# Side-chain fit at the strand surface of an ester cyclase

A tryptophan, lying beside a phenylalanine on a surface of β-strands, was the most distinctive residue of this site on an ester cyclase. The starting design, a helical minibinder of 82 residues, laid its first two helices across those strands. All structures and changes in binding described here were predicted by computation, and none was measured.

Target sequence: MSGNAHEEVVRQIIERAFNGGDLSAVDELLQPEAVDHQEAPGANFPTHLKQVISMLRTAFPDLHFEIQHLMSSGDVVAMNSVMTGTHLGPFRDLPPSGRQIQVRHMHFVRVVDGRGDDLWHLWDMPGLLRQLAPARSAEPAA

Starting binder sequence: MSKKKKEEFKKILELFKSMFQDFLESGVDPSDEQVKAMLKFFQQLEQHYSDEKDPELKELVKELKELVEKLEEKLEEKEEKR

Predicted starting complex, target first:
């Protein structure tokens, strides 16, 4: 599979599942035994990912991931994206605030036989929590 | 790595670097699992590019790994203060 085909798998997960809410894309585009390396051993990553997407779309009903950069090296795809949305539902212990958010995400995905098989990721939790925190004096622009 | 792939990877790493710097300067911590997974991943990347002749790319991967290590040290310091 060429590098562009690997990148397209990752692009389709973002566009269909995260941006479109089509959770069947997770089952189509991930290996059944795909692994999120940042989850506990034995977790079912495709099932957990669908739960995470549902939680995010509840907290931010207008959730949108905008891909900034996307490249592949061998069978690994690297992606930067910015998640945007409006905080209209509960998020962890935070009641909805009505604030708009921008959260940077990084994903590294190994693709095997046209499906994602391994994930490493990081998202900008400090930035999100600062955006949702109560205002203080002379707060910097968001 | 081709010139185009190198430039795109450099942009991705620069954005990653900015994000890790924000973690270092914040009072909000990532989970230990996120930090450990990223450190292991960047160590694997560093090994993958060990034969790469582009010193700029090698240096960027090394710098990013060092930032993750600094973040891990910050988290350990906070645990000692609890």
């Amino acid at each position: 599979m060429s590098g562009n085909a690997h990148e397209e798998v990752v692009r389709q997960i973002i566009e269909r599942a995260f941006n479109g809410g089509d959770l069947s894309a997770v089952d189509e585009l991930l290996q059944p035994e795909a692994v999120d390396h940042q989850e506990a051993p034995g977790a079912n990553f495709p099932t957990h990912l669908k739960q995470v997407i549902s939680m995010l779309r509840t907290a931010f009903p207008d959730l949108h991931f905008e891909i900034q950069h996307l490249m592949s090296s061998g069978d690994v795809v690297a992606m930067n994206s910015v998640m945007t949305g409006t905080h209209l539902g509960p998020f962890r212990d935070l009641p909805p605030s009505g604030r708009q958010i921008q959260v940077r995400h990084m994903h590294f995905v190994r693709v095997v036989d046209g499906r994602g098989d391994d994930l490493w990721h990081l998202w900008d939790m400090p930035g999100l929590l600062r955006q949702l925190a109560p205002a203080r004096s002379a707060e910097p622009a968001a | 790595m081709s010139k185009k792939k190198k430039e795109e990877f450099k942009k991705i790493l620069e954005l990653f670097k900015s994000m890790f710097q924000d973690f270092l300067e914040s009072g909000v911590d990532p989970s230990d699992e996120q930090v450990k997974a990223m450190l292991k991943f960047f160590q694997q990347l560093e090994q993958h590019y060990s034969d790469e002749k582009d010193p700029e790319l090698k240096e960027l991967v090394k710098e990013l790994k060092e930032l993750v290590e600094k973040l891990e040290e910050k988290l350990e310091e906070k645990e000692e203060k609890r």

Each variant carried one or more swaps in the binder and was compared with the current lead, the best design up to that point.

## Helix 1 along the target strands

The first variant was E8Y+F23M. Binder E8 had rested on target H69 and M71 and hydrogen-bonded to the backbone of L70, while binder F23 had touched target L122, M125 and P126. The pair was predicted to be harmful. The variant could not be placed reliably on the target, leaving it unclear whether the lost carboxylate or the lost ring mattered more.

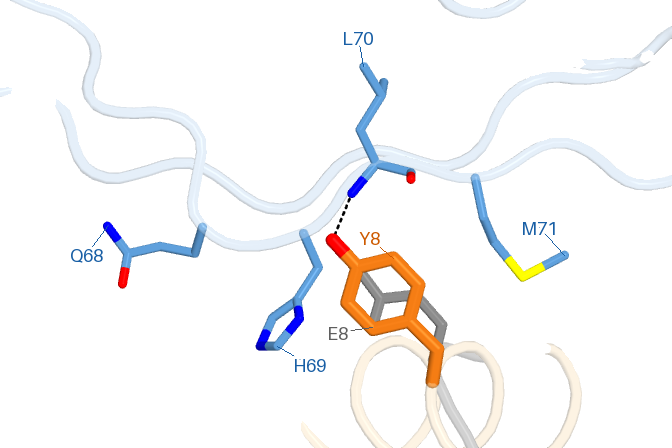
E8Y near target H69, L70 and M71, with the old side chain gray, the new one orange and target residues blue, as in all close-ups. The close-ups each come from a single predicted structure, whose polar contacts are dashed; the text goes by what most predictions agree on, which may be fewer bonds.

L15V shortened a leucine that had leaned on target N80. Predicted affinity increased, and the variant became the current lead. Valine kept N80 and added target M106; elsewhere, binder M1 met target M71 and binder L45 met target F108. The smaller side chain may have let the helices settle closer to the strands.

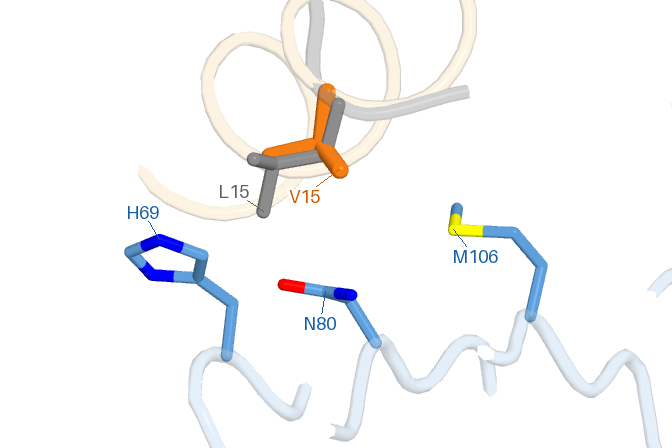
L15V with target H69, N80 and M106.

In E8K+I12S, the swaps replaced a glutamate hydrogen-bonded to target H69 and L70 and an isoleucine seated against target H69, A78 and M106. The result was computed to be strongly unfavorable. No dependable binding geometry emerged. Charge reversal, the loss of a hydrophobic side chain, or both could have been responsible.

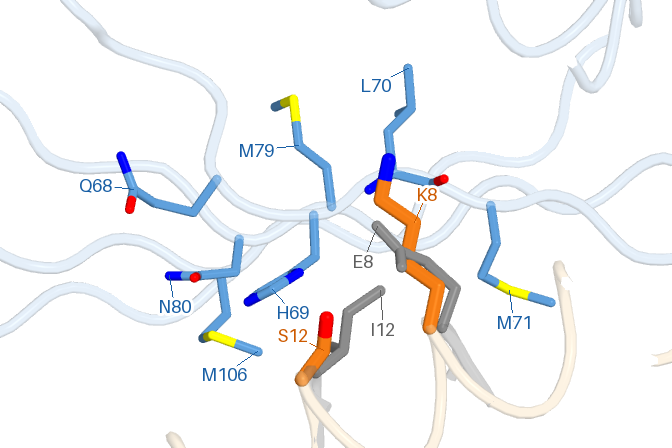
I12S and E8K near target H69, M71 and M106, with the variant laid onto the earlier design's pose.

I12L alone altered only the branching of the side chain that met target H69, A78 and M106. It came out far behind in the prediction. Leucine retained those neighbors and also reached target M71, M79 and N80, while binder M1 lost target M71. Since hydrophobicity was preserved, the position appeared sensitive to shape, and a wider reach did not mean a better fit.

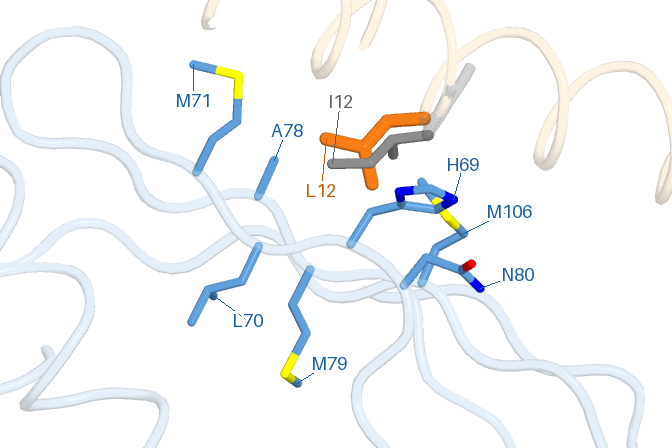
I12L among target H69, M71, A78, N80 and M106.

E8T+I12Q+A37L changed the same glutamate and isoleucine, along with an alanine that had only grazed target Q38 and L122. Predicted affinity decreased sharply. The modelled placement was uncertain, so any explanation was tentative, although a polar amide seemed ill suited to the surface around target A78 and M106.

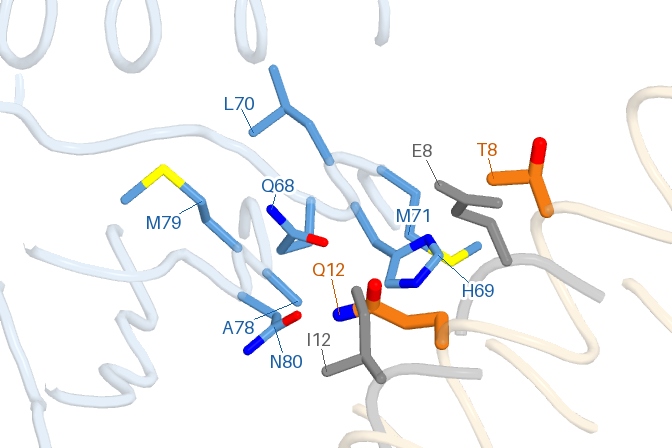
I12Q and E8T near target H69, L70, M71 and A78.

## The loop at target Q38 and the patch around M71

S26Y+P30E+K40I replaced a serine and a proline without steady target contacts and a lysine that had brushed target H37 and Q38. The combination was predicted to be helpful and became the current lead. Binder I40 rested against target Q38, Y26 lightly touched target R130, and E30 stayed clear. Nonpolar contact with the loop was a plausible source of the gain, but no swap was tested alone.

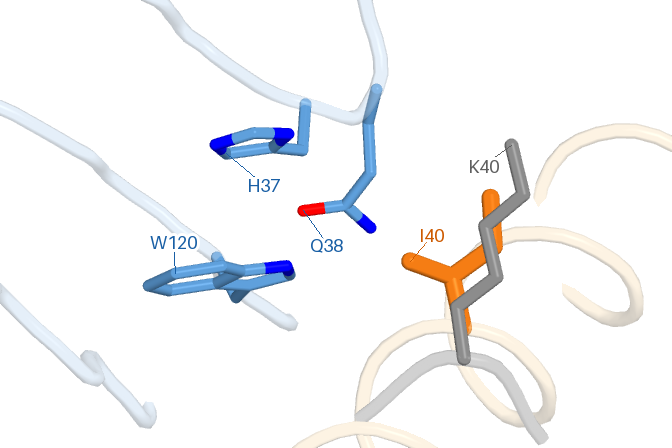
K40I beside target H37, Q38 and W120.

E8K+K11G exchanged the hydrogen-bonding glutamate and a lysine that had lain along target H69. This variant came out behind in the prediction. Binder K8 touched only target M71, G11 scarcely reached H69, and binder K5 lost a hydrogen bond to target S72. Lysine cannot accept hydrogen bonds through its side chain, and glycine tends to loosen helices, so either could have contributed.

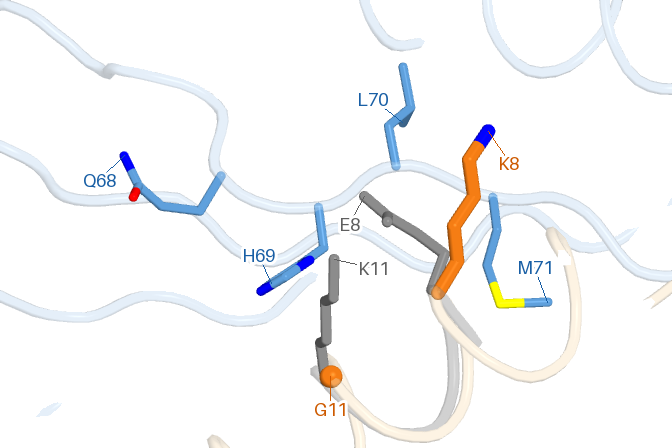
E8K and K11G facing target H69, L70 and M71.

Next came F9L+I12F+Q34E. Binder F9 had touched target M71 and A78, I12 had occupied its usual seat, and Q34 had contacted target P126 and hydrogen-bonded to the backbone of W123. The set was computed to be very unfavorable. L9 kept only target M71, F12 spread toward target N80 and F108, and E34 lost the hydrogen bond and lay against target M125. Both the bulky ring and the missing amide were possible causes.

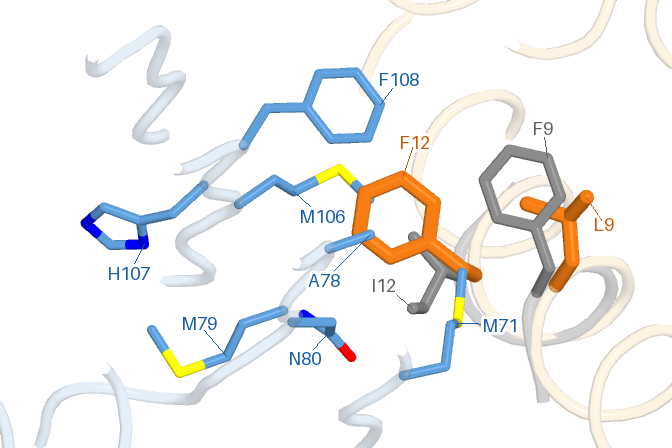
I12F and F9L near target M71, A78, M106 and F108.

## Helix 2 and the central hydrophobic surface

H48V removed a histidine that had touched target V76 and hydrogen-bonded to the backbone of S73. The swap was predicted to be harmless, with essentially no change, and was not kept. Valine retained target V76, and binder F9 gained target F108. The hydrogen bond was apparently dispensable, or its loss was offset.

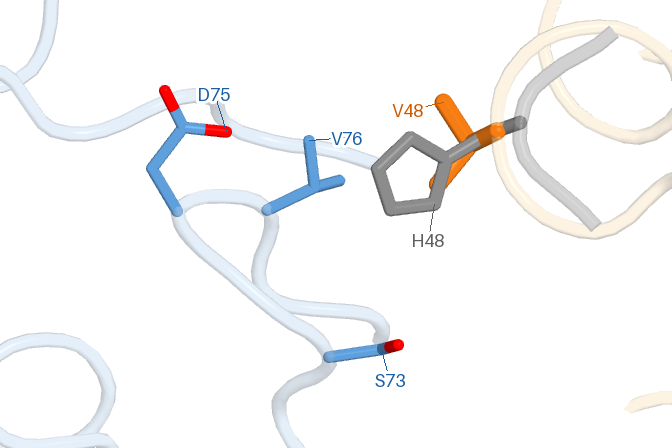
H48V next to target S73, D75 and V76.

E8K+Q44I paired the charge reversal beside target H69 with replacement of a glutamine lying on target F108 and W120. Predicted affinity decreased greatly. Binder I44 kept both aromatic neighbors, but K8 again lacked the glutamate's hydrogen bonds, and the bonds from binder K5 to target S72 and binder A37 to target Q38 disappeared. The recurring loss cast suspicion on E8K without clearing Q44I.

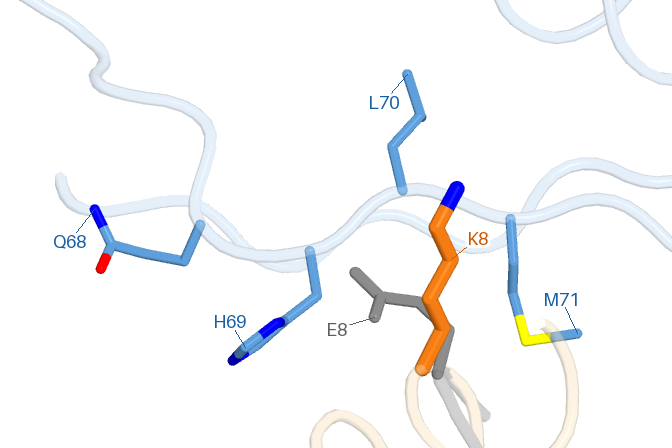
E8K opposite target Q68, H69, L70 and M71.

M19D+E30L+Q44K changed that glutamine, a glutamate away from the interface, and a methionine nestled among target R104, M106, L122, W123 and D124. It was predicted to be very harmful. The model found no trustworthy pose. Aspartate would have put a short, charged side chain on a largely hydrophobic patch near target D124, though the other swaps could have added to the loss.

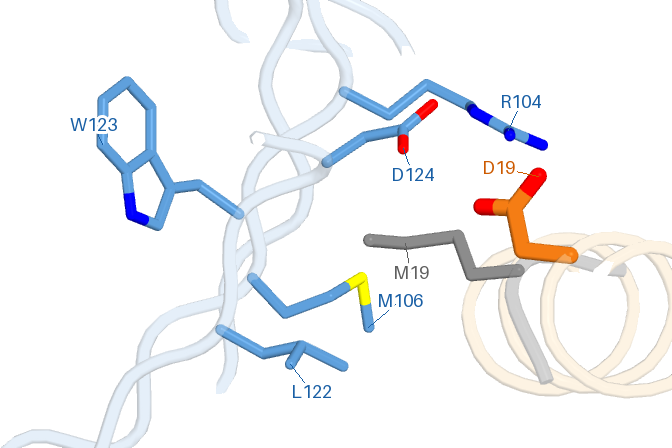
M19D near target R104, M106, L122, W123 and D124, with the variant laid onto the earlier design's pose.

In Q34L+Q44L+L45F, binder Q34 had been bonded to the backbone of target W123, Q44 had covered target F108 and W120, and L45 had touched F108. The variant fell far behind in the prediction. L34 now met target L122, L44 met target V76, and F45 lay on target M71, S72, S73, V76 and A78. Binder E8 also lost its bond to target L70. These changes suggested that the added bulk or lost polar groups had shifted the binder.

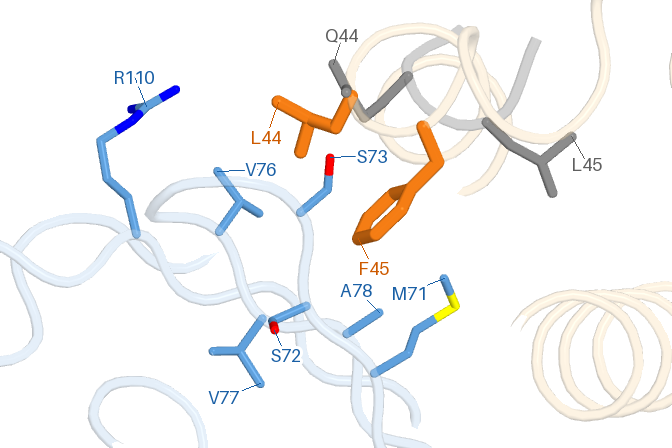
L45F and Q44L near target M71, S73, V76 and A78, with the old binder laid onto the new pose.

F9L+H48L replaced the phenylalanine on target M71 and A78 and the histidine beside target S73 and V76. The pair was computed to be strongly favorable and became the current lead. L9 kept target M71, while L48 spanned target V76 and F108. Binder K5 gained a salt bridge to target E7, and binder Q44 a hydrogen bond to target W120. The leucines may have seated the helices better, but neither was tested alone.

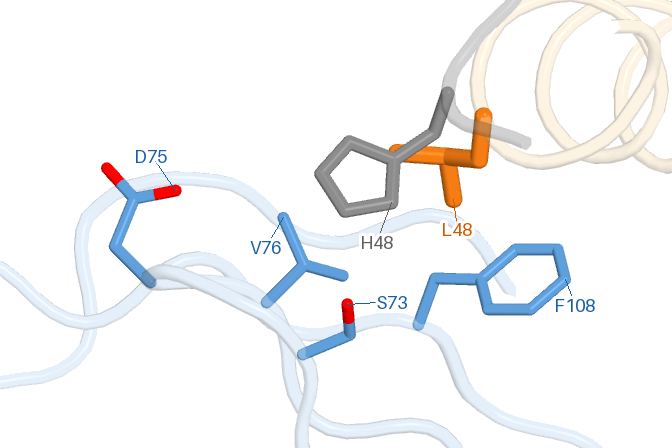
H48L with target S73, V76 and F108.

## Positions facing target A78, V76 and F108

E8N+I12D+F16I altered the glutamate bonded to target H69 and L70, the isoleucine on target H69 and A78, and a phenylalanine on target L122. Predicted affinity decreased steeply. With the binder's placement unresolved, burying a charge at position 12 was only one possible explanation.

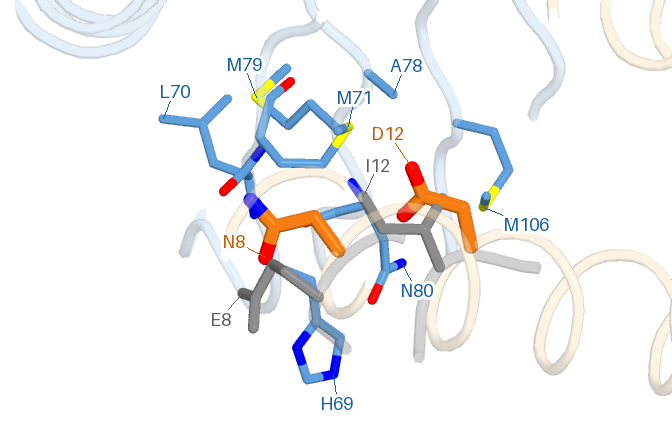
I12D and E8N near target H69, L70, M71 and A78, with the variant laid onto the earlier design's pose.

L48V+L64G shortened the leucine spanning target V76 and F108 and removed a helix 3 side chain with no steady target contact. The prediction put this variant far behind. V48 still touched both target residues, but binder Q44 lost its hydrogen bond to target W120. Valine may have filled the space less well, or glycine may have weakened the binder's fold.

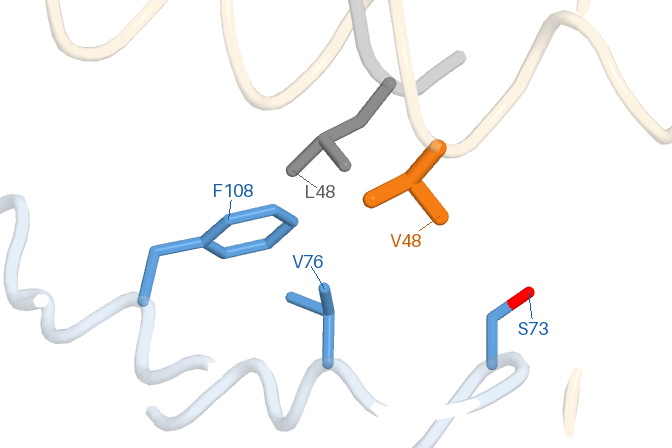
L48V against target S73, V76 and F108.

I12F+K36E+Y49F replaced the isoleucine on target H69 and A78, a lysine off the interface, and a tyrosine on target F108. It was computed to be unfavorable. F12 left target H69 for M79, N80, M106 and F108 while keeping A78, E36 made no steady contact, and F49 only skimmed target S73 and F108. Binder K5 again lost a bond to target S72. The result was consistent with a shape preference at position 12, although Y49F could also have contributed.

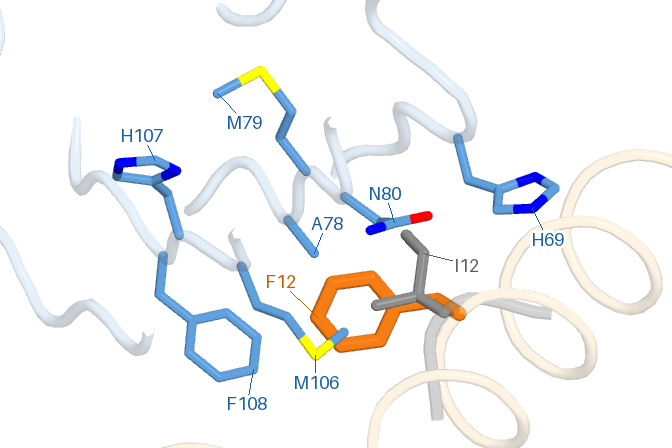
I12F among target A78, N80, M106 and F108.

## What the target wants from a binder

The best design carried F9L+L15V+S26Y+P30E+K40I+H48L. It came out far ahead of the start in the prediction, with a confidently modelled interface.

Final binder sequence: MSKKKKEELKKILEVFKSMFQDFLEYGVDESDEQVKAMLIFFQQLEQLYSDEKDPELKELVKELKELVEKLEEKLEEKEEKR

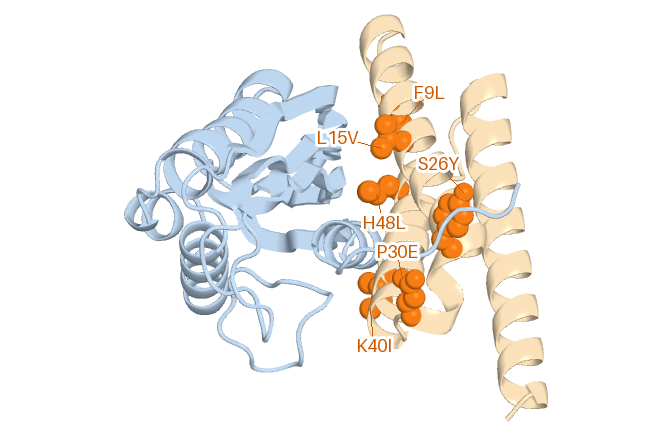
The final complex, with the target pale blue, the binder pale orange and side chains that differ from the start as orange spheres.

The predictions favored hydrophobic side chains of well-matched size along the strands. The clearest evidence came from single swaps: isoleucine over leucine at binder position 12, facing target H69 and A78, and valine over leucine at 15, facing target N80 and M106. Leucines at 9 and 48, against target M71, V76 and F108, were favored as a pair, and isoleucine at 40 as part of a group. Binder M19 covered target M106 and L122, and F41, which was never varied, lay across target F108, W120 and L122.

Polar contacts bordered this core in the model: binder E8 with target H69 and L70, K5 with target E7 and S72, S18 and D22 with target R104, Q34 with target W123, and Q44 with target W120. Every variant that replaced binder E8, Q34 or Q44 fell behind, though always with other swaps present. With the same caveat, the predictions argued against polar or aromatic residues at 12, aspartate at 19, phenylalanine at 45, and glycine within the helices.